# Mutating a minibinder against a Cytophagales TPR repeat protein

The target was a TPR repeat protein from Cytophagales.

Target sequence: MNSSRLNQLLKFLQEDPNDPFTIYALATEYKTHDASKSRMYFEKLLKDHPDYLPTYYHVAQLYMALGLKQQAEESFLKGIDLAKTQNNSLALRELQNAYNEFLFDDE

Starting binder sequence: MSDEEKLEALKKEYEERAEEALAAFAEFVKAVKEGKDRETLNALKKKTAKAAKKWAKVAEKIVETAFAPDIIEDFLSIYAEIYDIMESH

Here is the predicted structure of the unmutated complex.
């Protein structure tokens, strides 16, 4: 954990409370230290920025780690649909690969 | 242009913007060590912040293009340190 990095991200968020990149960075920073806060910030992205594509990749994997398989699958599928809508073939490939891994790990 | 070529171009731009931000930051650090006045330090903070914001915009594009978690972690580590040091002087 880098407390200087976390403190600076929180300051950036105070200056721009609805910036999706700052919220995304906070969510990823908390991912290994505080799954509850990581989840809170990713879910803020889902609510306030449903078109912010990176959210779906990472929140799906967080849901997997928390044992929330239905929410993980829903997030992968929404991300895949969004990547298609945005015509983002790299993101689509990454999401499809991660979803396939989810399906195979699930049994 | 293929998405892989777009990503490679973004990575090159990322390195160029990082070099510019770090160069501006080094100029600020040198001015602090030389005891330059507040007006000079504030001007160099503004120059550094402007270059760092351009660098951040490229990092944002990379994350949206390819979900590159490793690059975001490296970027944020350096980016936050720059601001932490500028704020302490």
């Amino acid at each position: 954990m880098n407390s200087s990095r976390l403190n600076q991200l929180l300051k950036f968020l105070q200056e721009d409370p609805n910036d999706p990149f700052t919220i995304y960075a906070l969510a990823t920073e908390y991912k290994t230290h505080d799954a509850s806060k990581s989840r809170m910030y990713f879910e803020k992205l889902l609510k306030d920025h449903p078109d912010y594509l990176p959210t779906y990749y990472h929140v799906a994997q967080l849901y997997m780690a928390l044992g929330l398989k239905q929410q993980a699958e829903e997030s992968f599928l929404k991300g895949i649909d969004l990547a298609k809508t945005q015509n983002n073939s790299l993101a689509l490939r990454e999401l499809q690969n991660a979803y396939n891994e989810f399906l195979f790990d699930d049994e | 242009m293929s998405d892989e070529e777009k990503l490679e171009a973004l990575k090159k731009e990322y390195e160029e913007r990082a070099e510019e931000a770090l160069a501006a930051f080094a100029e600020f650090v040198k001015a602090v060590k030389e005891g330059k006045d507040r007006e000079t330090l504030n001007a160099l903070k503004k120059k550094t912040a402007k270059a760092a914001k351009k660098w951040a915009k490229v990092a944002e594009k990379i994350v949206e293009t390819a979900f590159a978690p490793d690059i975001i972690e490296d970027f944020l580590s350096i980016y936050a340190e720059i601001y932490d040091i500028m704020e302490s002087h």

All structures and mutation effects came from computational assessment of the interface, not from experiments.

## Glu87Asp

Glu87Asp, in the binder's third helix, left computed binding about the same. Glutamate formed a hydrogen bond with target Gln8 and a salt bridge with Lys11. The shorter aspartate kept both, suggesting that either acid could reach these partners. The starting design remained the parent sequence, the basis for the next variant.

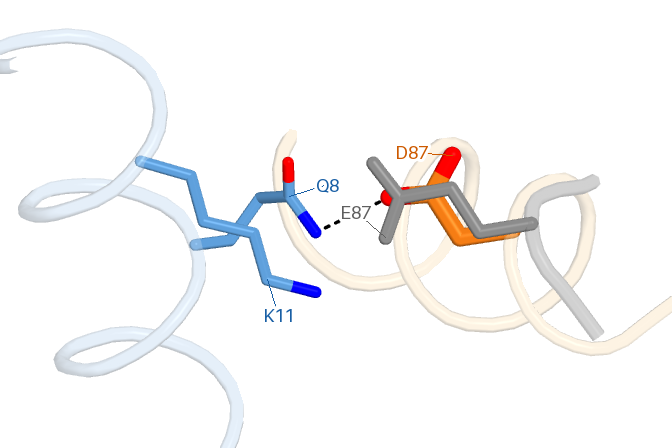
Glu87Asp beside target Gln8 and Lys11, with the old side chain gray, the new one orange and target residues blue. These views use one predicted model apiece and draw its polar contacts as dashes; some don't hold up in repeat predictions, and the text doesn't count them.

## Thr65Leu

Computed binding went up with Thr65Leu, in the binder's second helix. Threonine had only grazed target Asn88, Leu90 and Ala91, whereas leucine packed against Leu90 and made a backbone hydrogen bond to Asn88. The longer hydrophobic side chain probably suited its nonpolar neighbor better.

Elsewhere, binder Val63 gained contact with target Phe21, and binder Glu73 formed a salt bridge with target Arg5, both of which may have contributed. Leu65 joined the parent sequence.

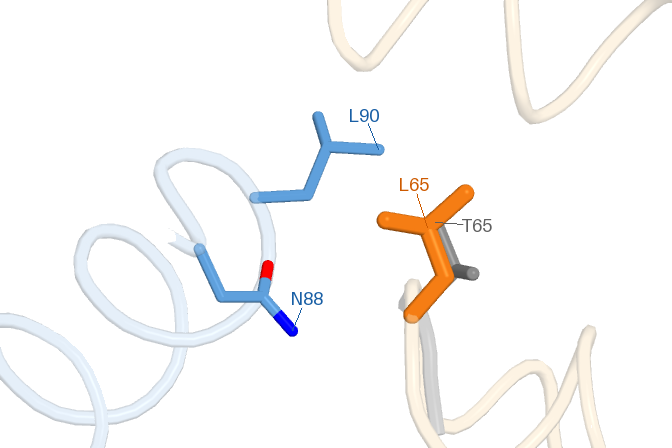
Thr65Leu with target Asn88 and Leu90.

## Ala80Thr

Ala80Thr, in the third helix, sent computed binding up sharply. Alanine already rested against target Arg5 and Gln8, and threonine kept those contacts while also reaching Leu9. Its short, branched side chain may have filled space that alanine left open, offering a methyl group to the target's leucine. This mutation was carried forward too.

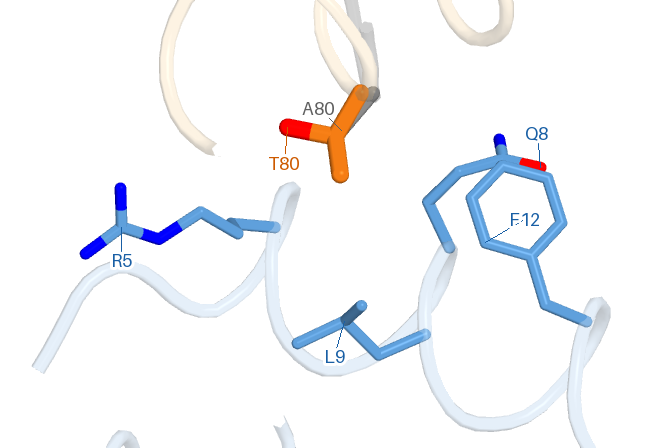
Ala80Thr among target Arg5, Gln8, Leu9 and Phe12.

## Glu64Arg

Reversing a charge in the second helix with Glu64Arg made little difference to computed binding. Both residues packed against target Tyr52 and formed a backbone hydrogen bond to Asn88, interactions that need no particular charge. Binder Leu76 lost its contact with target Phe21, apparently at little cost. The parent sequence kept Glu64.

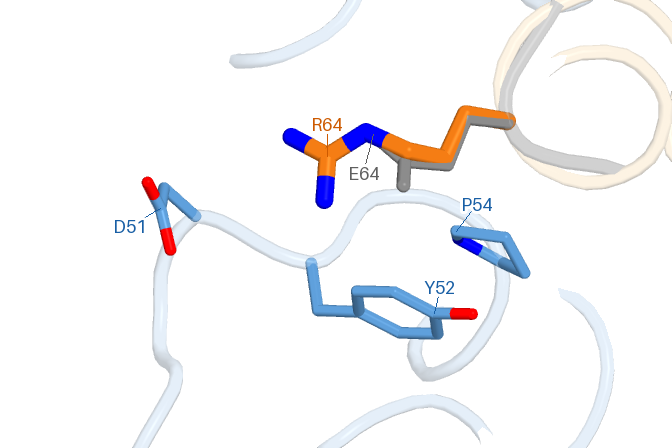
Glu64Arg near target Asp51, Tyr52 and Pro54.

## Thr80Glu

With Thr80Glu, computed binding went down steeply. Threonine's packing against target Arg5, Gln8 and Leu9 disappeared, and the new glutamate lay near target Glu29. Repulsion between the two acids, together with the lost packing, was a plausible cause.

The binder also shifted on the target. Its Phe75 and Leu76 left target Phe21, and its Glu73 lost the salt bridge to Arg5. New contacts formed from binder Phe75, Tyr79 and Asp84 to target Leu13, Leu9 and Arg5, respectively, but evidently did not compensate. Thr80 stayed.

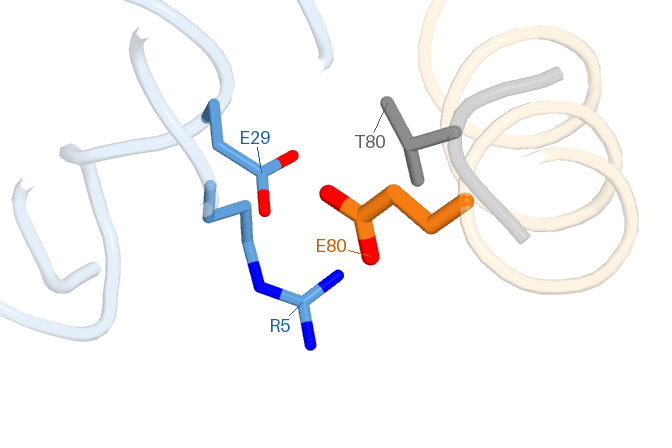
Thr80Glu with target Arg5 and Glu29, the old binder superimposed on the new pose.

## Leu76Tyr

The third-helix mutation Leu76Tyr brought computed binding down by a wide margin. Leucine had nestled against target Arg5, Phe21 and Ala25. Tyrosine retained the latter two and exchanged Arg5 for Leu9, while binder Glu73 lost its salt bridge to Arg5. The bulky, hydroxyl-bearing ring may have fitted poorly enough to disturb the arrangement around that arginine. The variant was set aside.

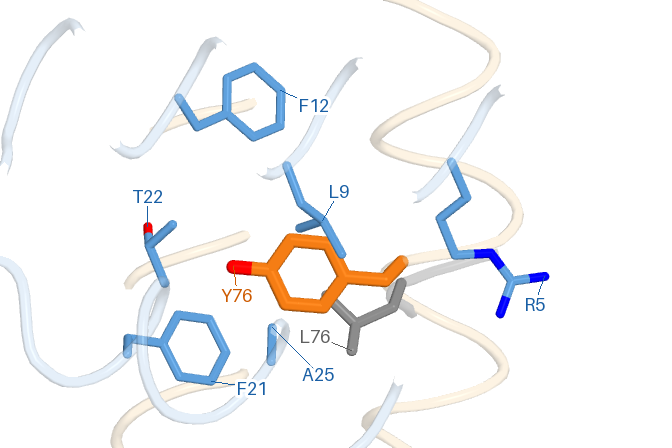
Leu76Tyr amid target Arg5, Leu9, Phe12, Phe21, Thr22 and Ala25.

## Leu65Val

Computed binding went down when Leu65Val shortened this second-helix side chain. Leucine's packing against target Leu90 and backbone hydrogen bond to Asn88 gave way to glancing contacts with Asn88, Leu90 and Ala91. Binder Leu76 also lost touch with target Phe21.

Valine resembles the original threonine in shape and made the same marginal contacts, so this position seemed to need reach as well as hydrophobicity. Leu65 was retained.

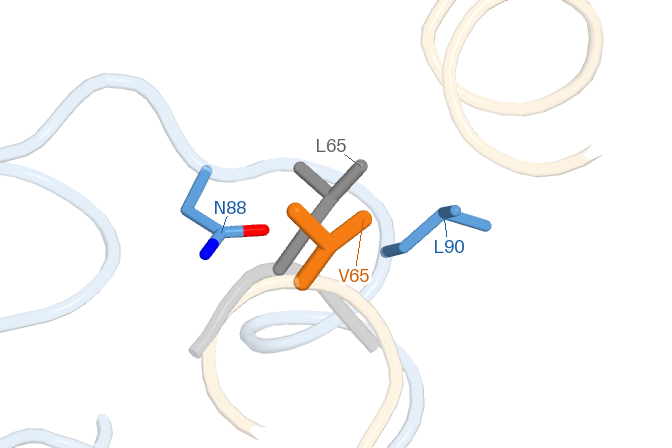
Leu65Val next to target Asn88 and Leu90.

## Thr80Asn

Thr80Asn drove computed binding far down. Asparagine still touched target Arg5 and Gln8 but missed Leu9. The salt bridge from binder Glu73 to target Arg5 also vanished, as did the contact between binder Leu76 and target Phe21.

Alanine, glutamate and asparagine all lacked the Leu9 contact and all fared much worse than threonine. That pattern suggested a need for a compact side chain with suitably placed nonpolar surface. The parent sequence was unchanged.

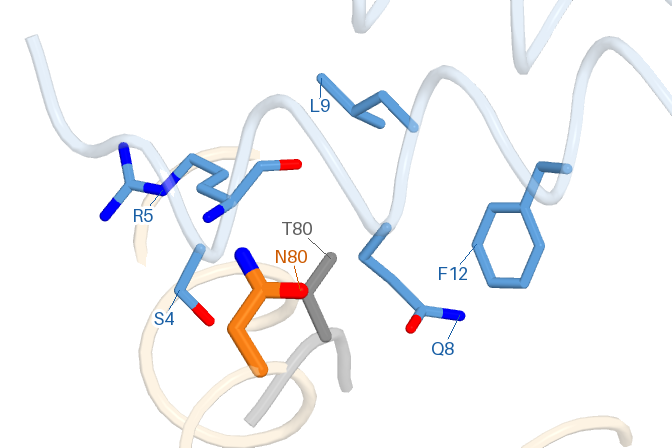
Thr80Asn with target Ser4, Arg5, Gln8, Leu9 and Phe12.

## Asp84Leu

Computed binding held roughly steady with Asp84Leu, in the third helix. Aspartate's hydrogen bond to target Ser4 was replaced by leucine's packing against Ser4 and Gln8. The two interactions may have been of similar value, or neither may have mattered much. The mutation was not kept.

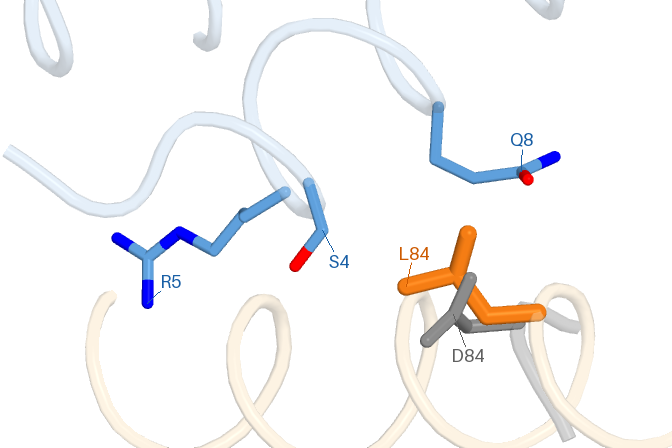
Asp84Leu beside target Ser4, Arg5 and Gln8.

## Leu76Gly

Removing a side chain with Leu76Gly made computed binding go down substantially. Where leucine had contacted target Arg5, Phe21 and Ala25, glycine only brushed Arg5. Binder Ser77 came into contact with that arginine, but binder Glu73 lost its salt bridge to it.

Lost hydrophobic packing was a likely cause, and glycine also tends to destabilize helices. Together with the tyrosine variant, this pointed to a site suited to leucine's size and shape. Leu76 remained.

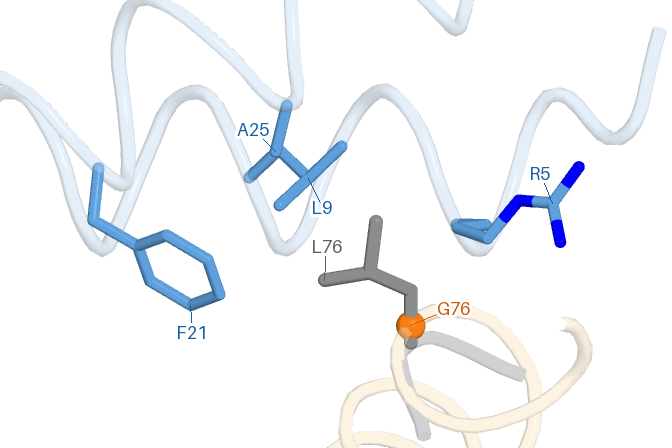
Leu76Gly with target Arg5, Leu9, Phe21 and Ala25.

## Asp3Thr

In the binder's first helix, Asp3Thr had no appreciable effect on computed binding. Threonine preserved a hydrogen bond to target Ser89 and the packing against Leu90, but lacked aspartate's additional bond to the Ser89 backbone. Neither that bond nor the negative charge appeared essential. The parent sequence kept Asp3.

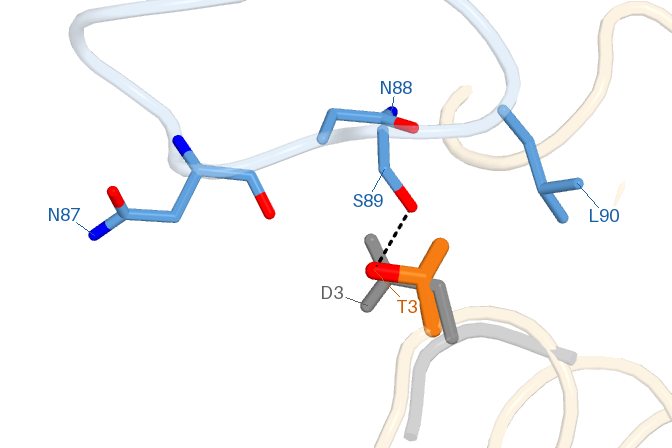
Asp3Thr alongside target Asn87, Asn88, Ser89 and Leu90.

## Ala56Lys

Ala56Lys, in the second helix, moved computed binding up. Alanine had made no consistent contact with the target, while lysine formed a salt bridge with target Asp19 and packed against Phe21. Lysine carries a positive charge at the end of a long hydrocarbon chain, which probably suited this pairing of an acid and an aromatic ring. Lys56 became part of the parent sequence.

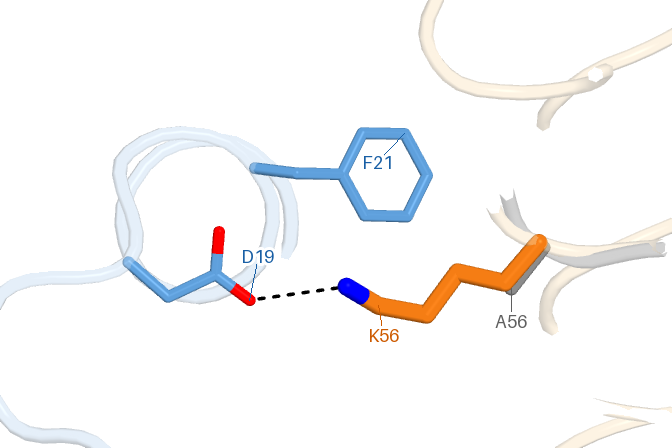
Ala56Lys with target Asp19 and Phe21.

## Glu73Ile

Computed binding went down with the third-helix mutation Glu73Ile. Glutamate's salt bridge to target Arg5 was lost, and isoleucine found no lasting contact in its place. Binder Leu76 also stopped packing against Arg5. The result suggested that the salt bridge was useful, and that its loss may have contributed to the larger drops at binder positions 76 and 80. Glu73 stayed.

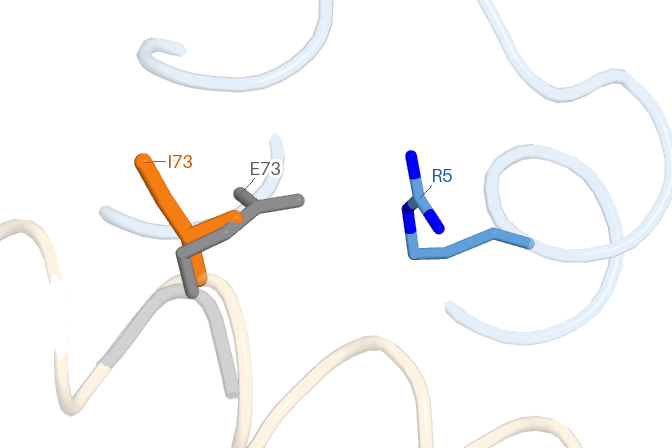
Glu73Ile near target Arg5.

## Glu87Asp in the updated parent sequence

Tried again alongside Lys56, Leu65 and Thr80, Glu87Asp left computed binding essentially level. Both acids hydrogen-bonded to target Gln8 and paired with Lys11. In this background glutamate also lay near the negatively charged target Glu15. Aspartate avoided that proximity without any clear benefit, and it was not adopted.

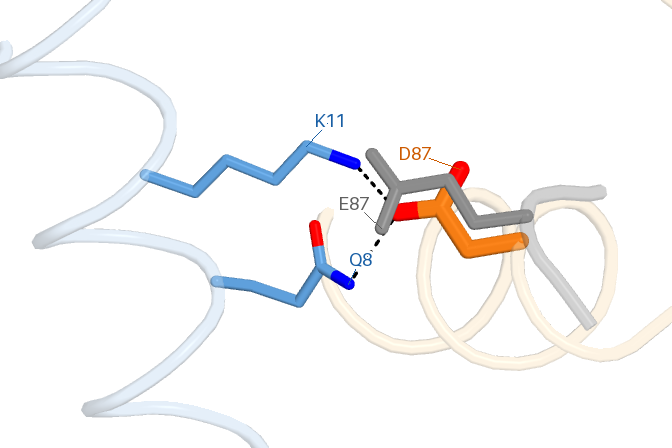
Glu87Asp with target Gln8 and Lys11.

## Asp84Ser

Asp84Ser scarcely changed computed binding. In the model of the current parent sequence, aspartate only skimmed target Ser4 and Gln8, and serine did likewise. Since leucine had also been tolerated, this position seemed to contribute little to the interface. Asp84 was left in place.

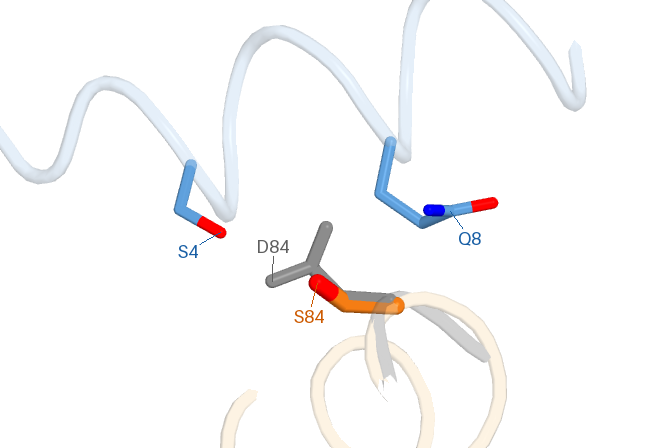
Asp84Ser beside target Ser4 and Gln8.

## Arg38Gln

Computed binding stayed about where it was with Arg38Gln, in the second helix. Neither residue made a persistent contact with the target, which probably explained why removing the charge mattered so little. The mutation was not carried forward.

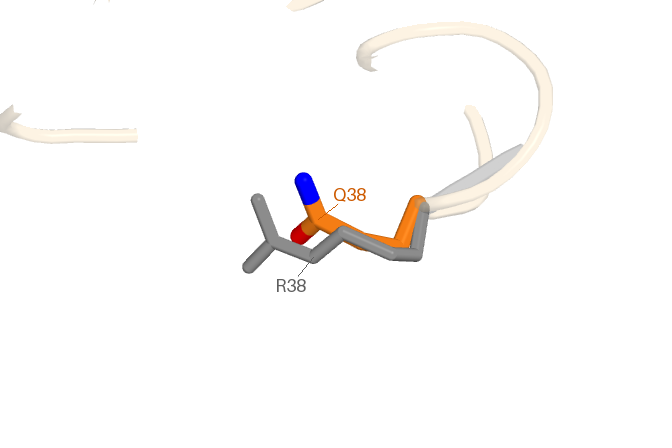
Arg38Gln, with no target residue near enough to be shown.

## Tyr83Phe

The third-helix variant Tyr83Phe roughly matched the parent sequence in computed binding. Both rings lay against target Gln8 and Phe12, suggesting that this packing did not depend on tyrosine's hydroxyl group. Tyr83 was retained.

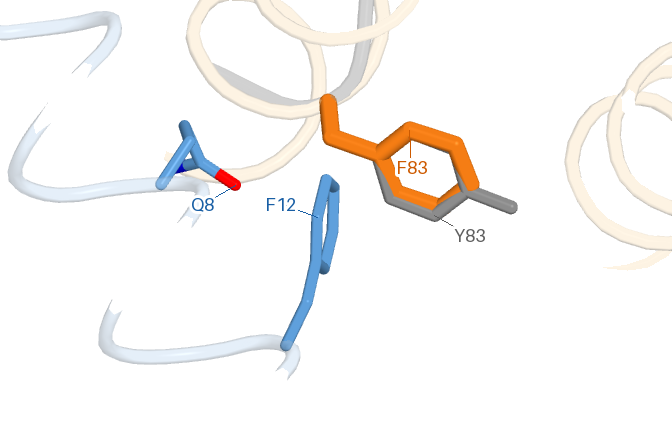
Tyr83Phe with target Gln8 and Phe12.

## Ala56Lys, Thr65Leu and Ala80Thr together

The best design overall combined Ala56Lys, Thr65Leu and Ala80Thr. Its computed binding was far above that of the starting design, and its interface was predicted with confidence.

Final binder sequence: MSDEEKLEALKKEYEERAEEALAAFAEFVKAVKEGKDRETLNALKKKTAKAAKKWKKVAEKIVELAFAPDIIEDFLSIYTEIYDIMESH

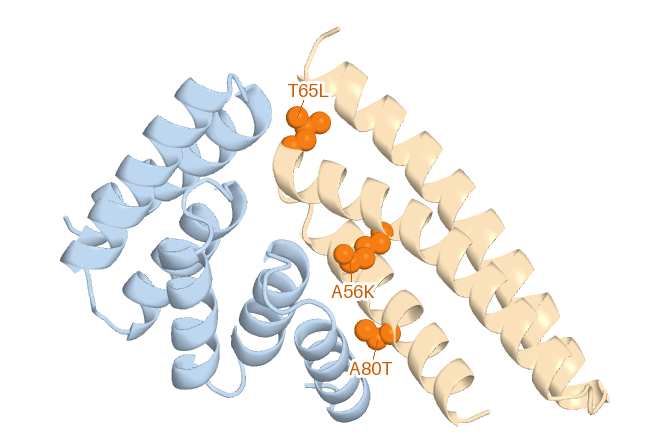
The final complex, with the target pale blue, the binder pale orange and the side chains changed by Ala56Lys, Thr65Leu and Ala80Thr as orange spheres.

## What the predictions favored

The most sensitive positions tested lay on the binder's third helix. The predictions favored threonine at 80, reaching target Leu9, and leucine at 76, fitted against target Arg5, Phe21 and Ala25, with glutamate at 73 pairing with Arg5. On the second helix, they favored a hydrophobic side chain with leucine's reach at 65, against target Leu90, and lysine at 56, spanning target Asp19 and Phe21. Binder Phe67 also packed into a broad patch including target Leu53, Tyr57 and Leu95, although no variant tested its importance.

Binder positions 3, 38, 64, 83, 84 and 87 tolerated the mutations tried. The changes to avoid, according to the predictions, were glutamate, asparagine or a return to alanine at 80, a bulky tyrosine or a glycine at 76, short branched residues at 65, and a hydrophobic replacement for the acid at 73.